# Fitting a helical minibinder to an excisionase family protein

How does a small protein hold on to a surface that is part oily, part charged and part bare backbone? Nonpolar side chains need close cover, while polar groups that lose their water need new partners at the right distance and angle. Our target, an excisionase family DNA binding protein from Carnobacteriaceae, poses these problems together at a site made of helices and loops.

The target sequence is: MSELITAMPKRAYNLKETAAILDISYHSLRALIDVGAIRPIFLPQAKITDAEIDKFLQNVQKDGEKYKELLEENNRRVSAKKPTTEEDKVETLEVAR

The starting design is an 81-residue minibinder: SPPPSNDEIFDMAWDAIDEVGDEGGREYGLSPDQIERYFDRLDSALDDIWAENYERLKNSEDTAALLRELFAARFERIIAQ

Structure prediction before any mutation:
Amino acid sequence: MSELITAMPKRAYNLKETAAILDISYHSLRALIDVGAIRPIFLPQAKITDAEIDKFLQNVQKDGEKYKELLEENNRRVSAKKPTTEEDKVETLEVAR
Amino acid sequence: SPPPSNDEIFDMAWDAIDEVGDEGGREYGLSPDQIERYFDRLDSALDDIWAENYERLKNSEDTAALLRELFAARFERIIAQ
């Protein structure tokens, strides 16, 4: 019984699980959510469905260069923002919508 | 006033993480490597903080302030390690 339960695939994942599945940092996942490349649902906590993960991976496979620049900018986010006095999450979200 | 929606709470949580991490980084004089690690740990705590505090977050008079308090407490735990 317990072995069957632990083997069943989940249909929705929290943010920590999603980042691990995609093998990306939390900063990168946040950036993808901010631009709408990955859209959570709320149950009531934020969850990412397996279908949304699949859709994202298909999109990256088709248009990967669009996401590369976004993820590189987000990885620099903390250090790059330290000299400025204002932050706008939109400023780091220049991927096509 | 009406309670915040779940997506509003989600956005407030990330704003709180930014504020707490920026203030903590300056207060403790963190190196760039420490800042990156500590922000990642704050980001990763969102799932737990939400699950542990959902009713408080929905019922608070100032949900943004509550989130800052919760993430500040988490930051202090991270620093103490």
């Amino acid at each position: 019984m317990s072995e069957l339960i632990t083997a069943m695939p989940k249909r929705a994942y929290n943010l920590k699980e999603t980042a691990a599945i995609l093998d990306i940092s939390y900063h990168s996942l946040r950036a993808l959510i901010d631009v709408g490349a990955i859209r959570p649902i709320f149950l009531p906590q934020a969850k990412i469905t397996d279908a949304e993960i699949d859709k994202f991976l298909q999109n990256v496979q088709k248009d990967g260069e669009k996401y590369k620049e976004l993820l590189e900018e987000n990885n620099r986010r903390v250090s790059a923002k330290k000299p400025t006095t204002e932050e706008d999450k939109v400023e780091t979200l220049e991927v096509a919508r | 006033s009406p309670p915040p929606s779940n997506d509003e709470i989600f956005d407030m949580a990330w704003d709180a993480i930014d504020e707490v991490g920026d203030e903590g980084g300056r207060e403790y004089g963190l190196s760039p490597d420490q800042i990156e690690r500590y922000f990642d740990r704050l980001d990763s705590a969102l799932d737990d903080i939400w699950a542990e505090n959902y009713e408080r977050l929905k019922n608070s008079e100032d949900t943004a302030a509550l989130l800052r308090e919760l993430f500040a407490a988490r930051f202090e735990r991270i620093i103490a390690q």

Every structure and every change in binding described here comes from computer prediction, with nothing measured at the bench. Each candidate mutates the binder and is compared with the baseline, meaning the best design so far.

## Helix 1 and the target's R30

What happens when D18E lengthens an acidic side chain on the binder's first helix? The candidate ranks lower. D18 forms a salt bridge with the target's R30, whereas the glutamate version cannot be placed reliably on the target. Both residues carry the same charge, so the reach of the side chain probably matters.

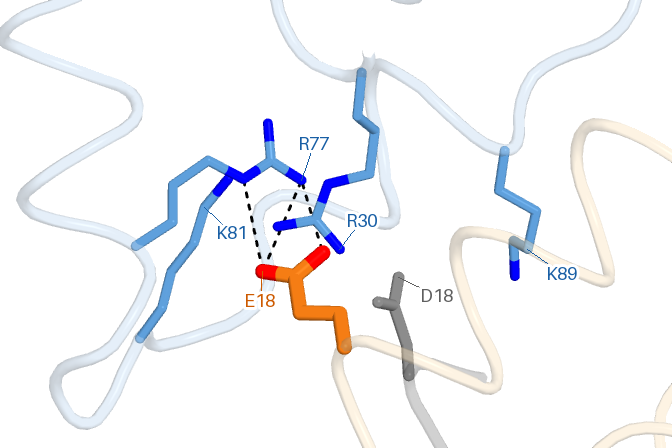
D18E is shown with the old side chain in gray, the new one in orange, and target residues R30, R77, K81 and K89 in blue. The close-ups each come from a single predicted structure, whose polar contacts are dashed; the text follows the consensus of the predictions, so the two can differ.

How does D15L fare, trading a nearby aspartate for leucine? Predicted affinity is lower. The binder's D15 has no consistent partner on the target, and the mutant's position is uncertain, so the contacts do not explain this result.

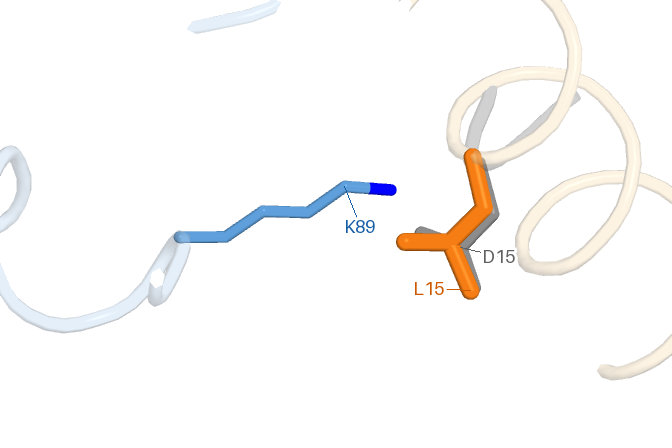
D15L is overlaid on the baseline pose, with the target's K89.

What if D18E is combined with D48G on helix 2? The pair ranks worse. In the baseline, D18 and D48 form salt bridges with the target's R30 and K16 respectively, but the candidate has no dependable binding geometry. Glycine removes a charge and tends to loosen helices, though its share is unclear because D18E also ranks lower alone.

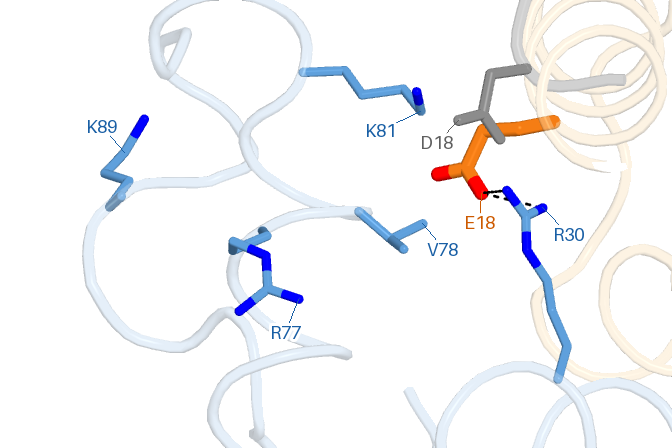
D18E appears with target residues R30, R77, V78, K81 and K89.

## The target's loop around F42 and backbone at L15

What does W50I do on helix 2? It lowers the predicted affinity. The binder's W50 lies against F42, P44 and Q45 in a target loop, and with isoleucine no clear docking emerges. Isoleucine is also hydrophobic, but it probably cannot cover the loop as a broad, flat ring does.

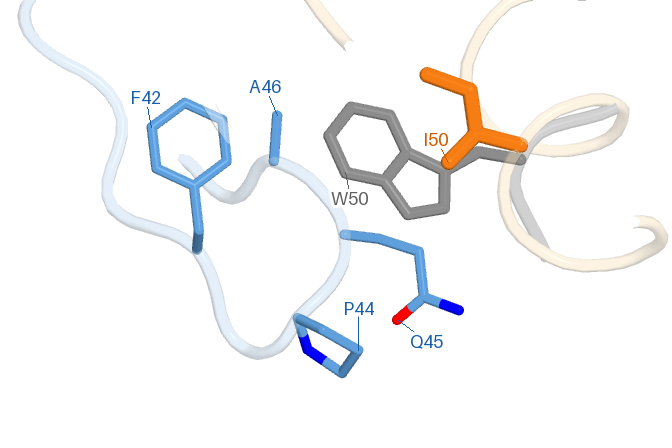
W50I is overlaid on the baseline pose beside target residues F42, P44, Q45 and A46.

How do F10L and D47Y perform together? This candidate ranks far lower. The binder's F10 nestles among the target's L15, I33, F42 and A46. Its D47 rests against the target's N14 and L15 and hydrogen bonds to the backbone of L15 and K16. With a hydrophobic contact and a polar anchor both altered, the modelled complex is unreliable, and either mutation could be responsible.

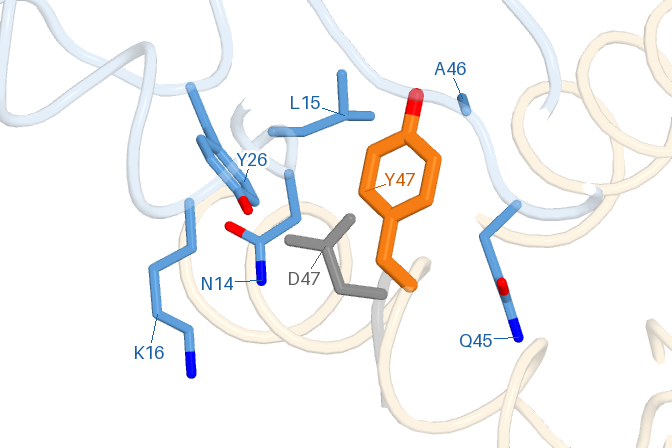
D47Y is overlaid on the baseline pose among target residues including N14, L15 and K16.

Does it matter if D7E adds one methylene group near the start of helix 1? Yes, the candidate ranks higher, and D7E joins the baseline. Aspartate and glutamate both lean on the target's F42. The longer chain may sit more comfortably against the ring, but the contacts show no clear reason for the gain.

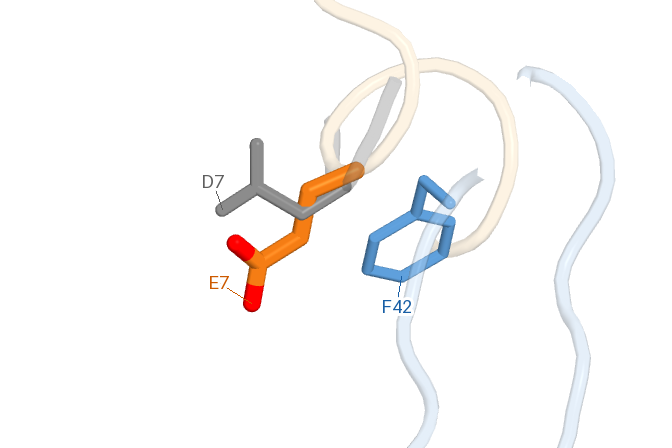
D7E is shown next to the target's F42.

What about D47F on its own? Predicted affinity is far lower. Phenylalanine cannot make the hydrogen bonds that D47 forms with the backbone of the target's L15 and K16, and the binder no longer has a well-defined placement. Backbone NH groups are good partners for a compact carboxylate, so a bulky nonpolar ring likely crowds the site while leaving them unsatisfied.

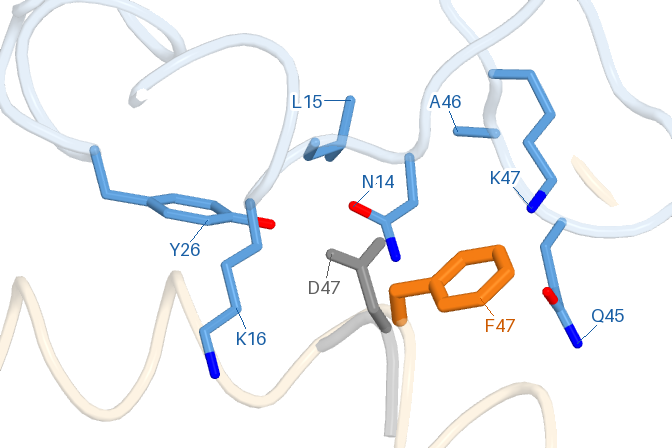
D47F is overlaid on the baseline pose, with target residues including N14, L15, K16 and Y26.

## Along the target helix from Y26 to I33

Where does D40Q land, with a neutral amide replacing an acid on helix 2? It ranks worse than the baseline. D40 touches the target's Y26 and hydrogen bonds to the backbone of Y26 and H27, while glutamine only grazes the target's S25, Y26 and H27. Aspartate often caps the free NH groups at the start of a helix, a role that a longer, uncharged side chain may fill less well.

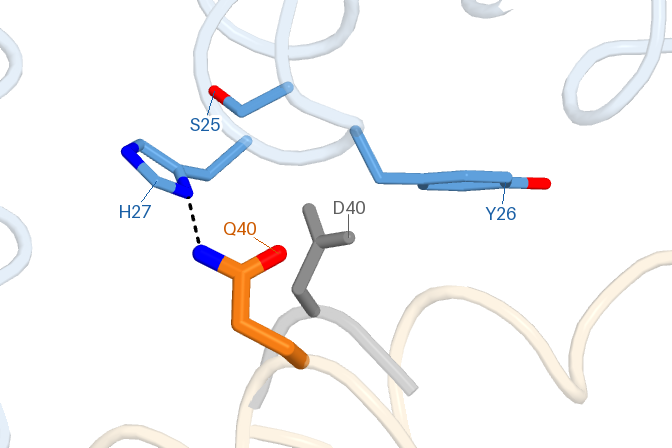
D40Q is shown with the target's S25, Y26 and H27.

And if two acids turn hydrophobic, through D18F and D40M? The result ranks far worse. Phenylalanine cannot reproduce D18's salt bridge to the target's R30, and methionine is a poor substitute for D40's hydrogen bonds to the target backbone. No trustworthy arrangement of the two proteins remains. The loss of polar pairing is a plausible cause, though the two effects cannot be separated.

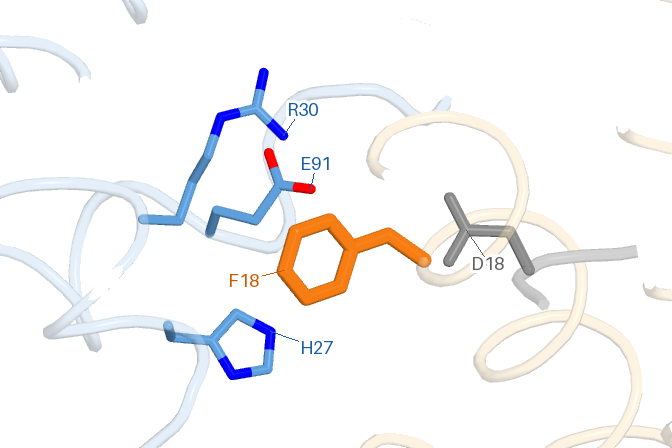
D18F appears with target residues H27, R30 and E91.

What comes of F10I, which exchanges one hydrophobic residue for another? Predicted affinity is lower. Where F10 reaches the target's L15, I33, F42 and A46, isoleucine keeps only F42. The binder's W50 also loses touch with the target's P44. The aromatic ring seems to span this patch in a way that a shorter, branched side chain cannot.

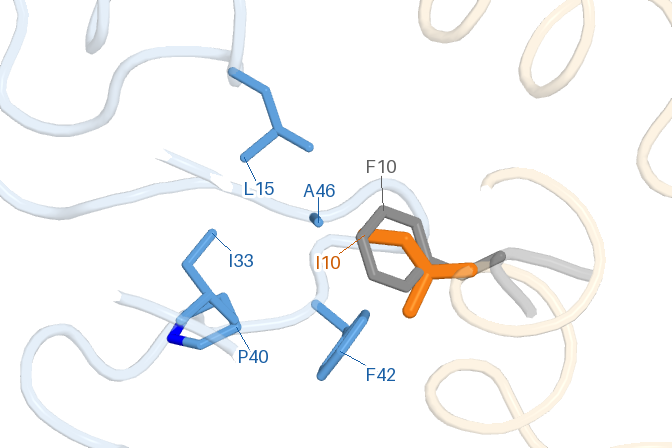
F10I is shown among the target's L15, I33, P40, F42 and A46.

How does the binder respond to W14L together with S44A? It ranks better, and both mutations are carried forward. W14 contacts the target's L15 and R30, while leucine keeps R30 alone. At binder position 44, alanine meets the target's Y26 just as serine does.

New contacts appear elsewhere, with the binder's F10, D40 and D43 now resting against the target's P40, H27 and R30 respectively. A smaller residue at position 14 may let the surfaces settle together, and alanine may steady helix 2, but neither mutation can be credited alone.

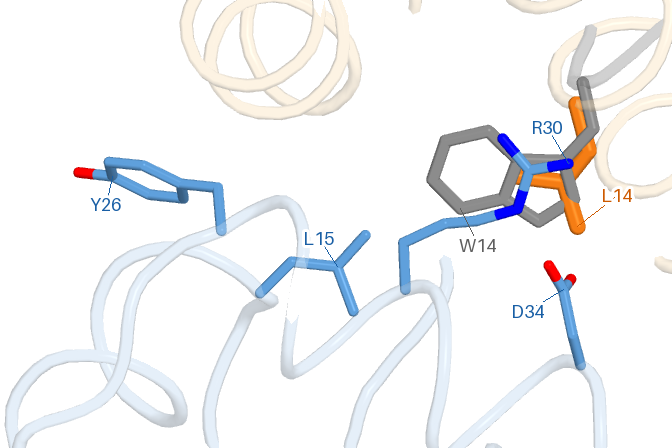
W14L is shown with target residues L15, Y26, R30 and D34.

## In and around the hydrophobic patch

What is the effect of trimming a helix 2 leucine with L46A? The candidate ranks far lower. The binder's L46 sits against the target's L15, and the alanine version finds no convincing position on the target. Removing three carbons probably leaves a gap in the nonpolar packing, and it might also weaken the support between the binder's own helices.

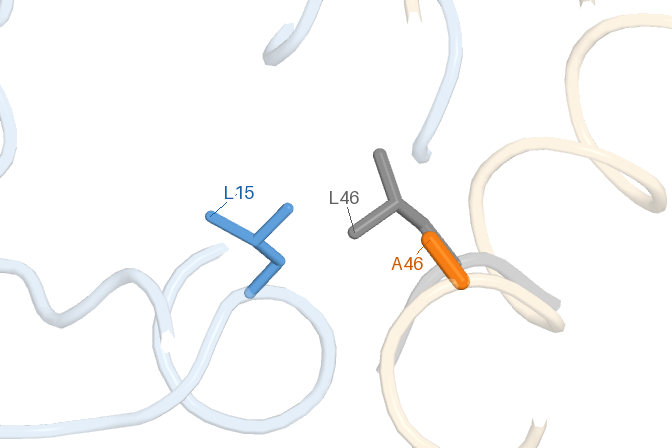
L46A is overlaid on the baseline pose next to the target's L15.

What if D11F places an aromatic ring at the edge of the interface? It ranks worse. D11 only brushes the target's R97, whereas phenylalanine settles against the target's I33. However, the binder's F10, D40 and L46 lose their packing with the target's P40, H27 and L15 respectively. The new contact appears to come at the expense of the wider fit.

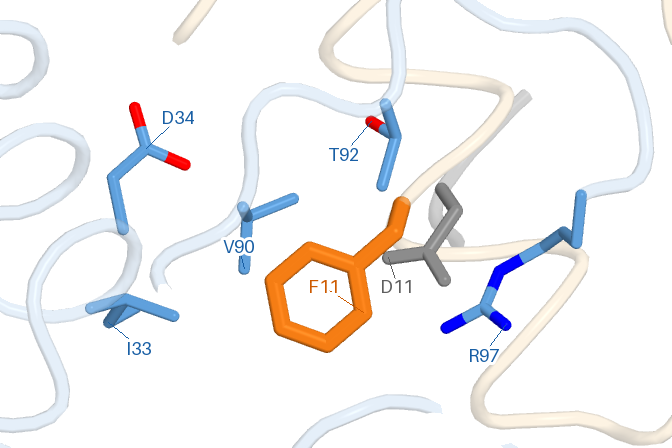
D11F appears with target residues I33, D34, V90, T92 and R97.

How does a candidate carrying D40V and D47E compare? Its predicted affinity is far lower. Valine still touches the target's H27 but gives up D40's hydrogen bonds to the backbone of Y26 and H27. Glutamate at binder position 47 keeps the bond to the target's L15 backbone, loses the one to K16, and adds a backbone hydrogen bond with Q45.

The binder's F10 and L46 also part from the target's P40 and L15. Disturbing both aspartate anchors likely loosens the nearby hydrophobic contacts, although each mutation's share is unknown.

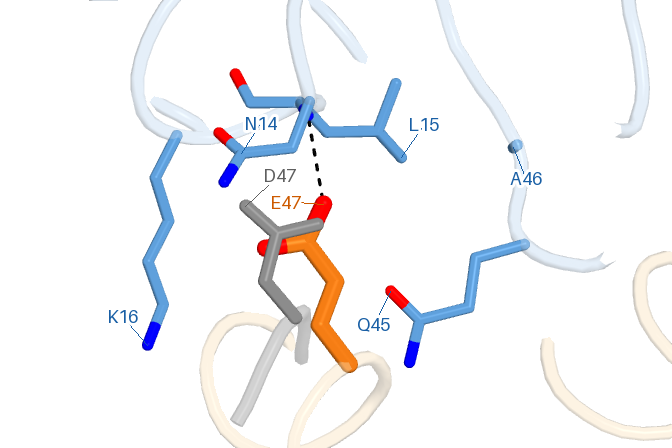
D47E is shown with the target's N14, L15, K16, Q45 and A46.

What follows from pairing D47T with W50R? This combination ranks far worse. In the baseline, D47 holds the backbone of the target's L15 and K16, and W50 covers the target's P44 and Q45. The mutant complex is too uncertain for its contacts to be read. Threonine lacks the carboxylate and arginine swaps a rigid ring for a flexible positive charge, so either could contribute.

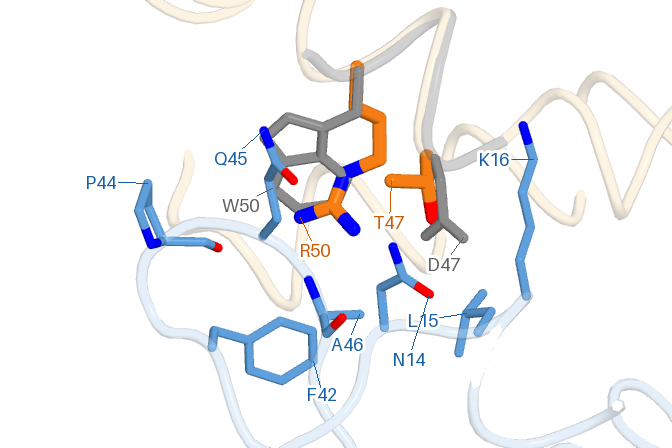
D47T and W50R are overlaid on the baseline pose, with target residues including L15, K16, P44 and Q45.

## Helix 2 opposite the target's Y26

What happens when D43A cuts an aspartate back to a methyl group? Predicted affinity is higher, and this candidate becomes the baseline. D43 lies against the target's Y26 and R30, hydrogen bonds to H27 and forms a salt bridge with R30. Alanine retains only the Y26 contact, and the binder shifts on the target.

In the new pose, the binder's L14 meets the target's Y26 through packing and a backbone hydrogen bond, and the binder's D15 forms a salt bridge with the target's R30. In exchange, F39 leaves the target's V78, and D40 loses its packing with the target's Y26 and its bond to the H27 backbone. A small side chain here seems to let helix 1 engage more fully, outweighing those losses.

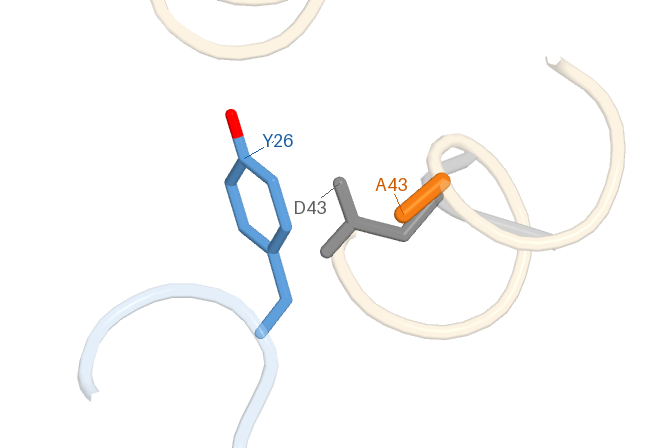
D43A is shown beside the target's Y26, with the previous binder overlaid on the new pose.

How does A43Y fare, with a large ring at the same position? It ranks far lower. Alanine touches the target's Y26, but tyrosine contacts the target's L15 instead, and the binder moves again. The target's Y26 loses its hydrogen bonds with the binder's L14 and D18, along with its contact with I17. Alanine outranks both aspartate and tyrosine here, which suggests that leaving room for the target's ring is what counts.

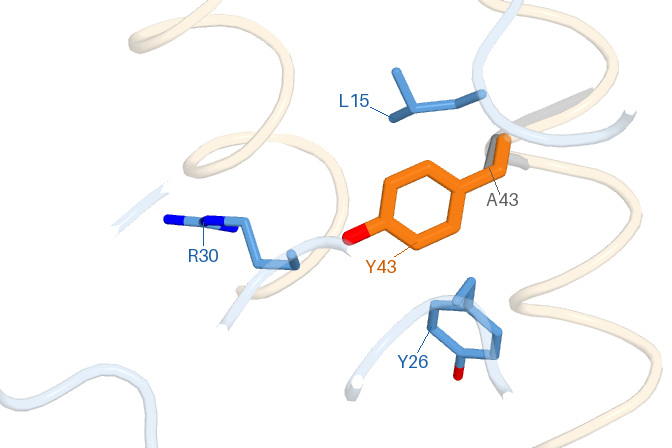
A43Y is shown with the target's L15, Y26 and R30, with the previous binder overlaid on the new pose.

## The whole interface

The best design of the series carries D7E, W14L, D43A and S44A. It ranks far higher than the starting design, and its interface is predicted with confidence.

Its sequence is: SPPPSNEEIFDMALDAIDEVGDEGGREYGLSPDQIERYFDRLAAALDDIWAENYERLKNSEDTAALLRELFAARFERIIAQ

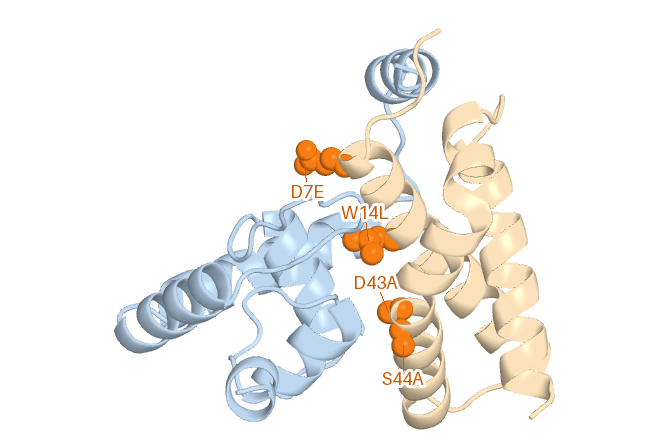
The final complex has the target in pale blue and the binder in pale orange, with side chains that differ from the start as orange spheres.

The predictions favor a binder that covers the target's nonpolar surface with broad side chains. The binder's F10 spans the target's L15, I33, P40, F42 and A46, and its W50 lies over the target's P44 and Q45. Isoleucine ranks lower at either position, and leucine is strongly preferred to alanine at binder position 46.

Around that core, they favor aspartates at binder positions 18, 40 and 47. In the final model, D18 pairs with the target's R30 and hydrogen bonds to Y26 and H27, while D40 holds the target's Y26 backbone. D47, which grips backbone in the earlier pose, now hydrogen bonds to the target's N14 and forms a salt bridge with the target's K47. The binder's D15 is also worth keeping, while position 7 does better with glutamate.

Near the target's Y26 and R30, the predictions favor modest size: alanine at binder position 43, and leucine at 14 together with alanine at 44. They disfavor large rings at binder positions 11, 43 and 47, shrinking the hydrophobic anchors at 10, 46 and 50, and replacing the anchoring aspartates with longer or oilier side chains.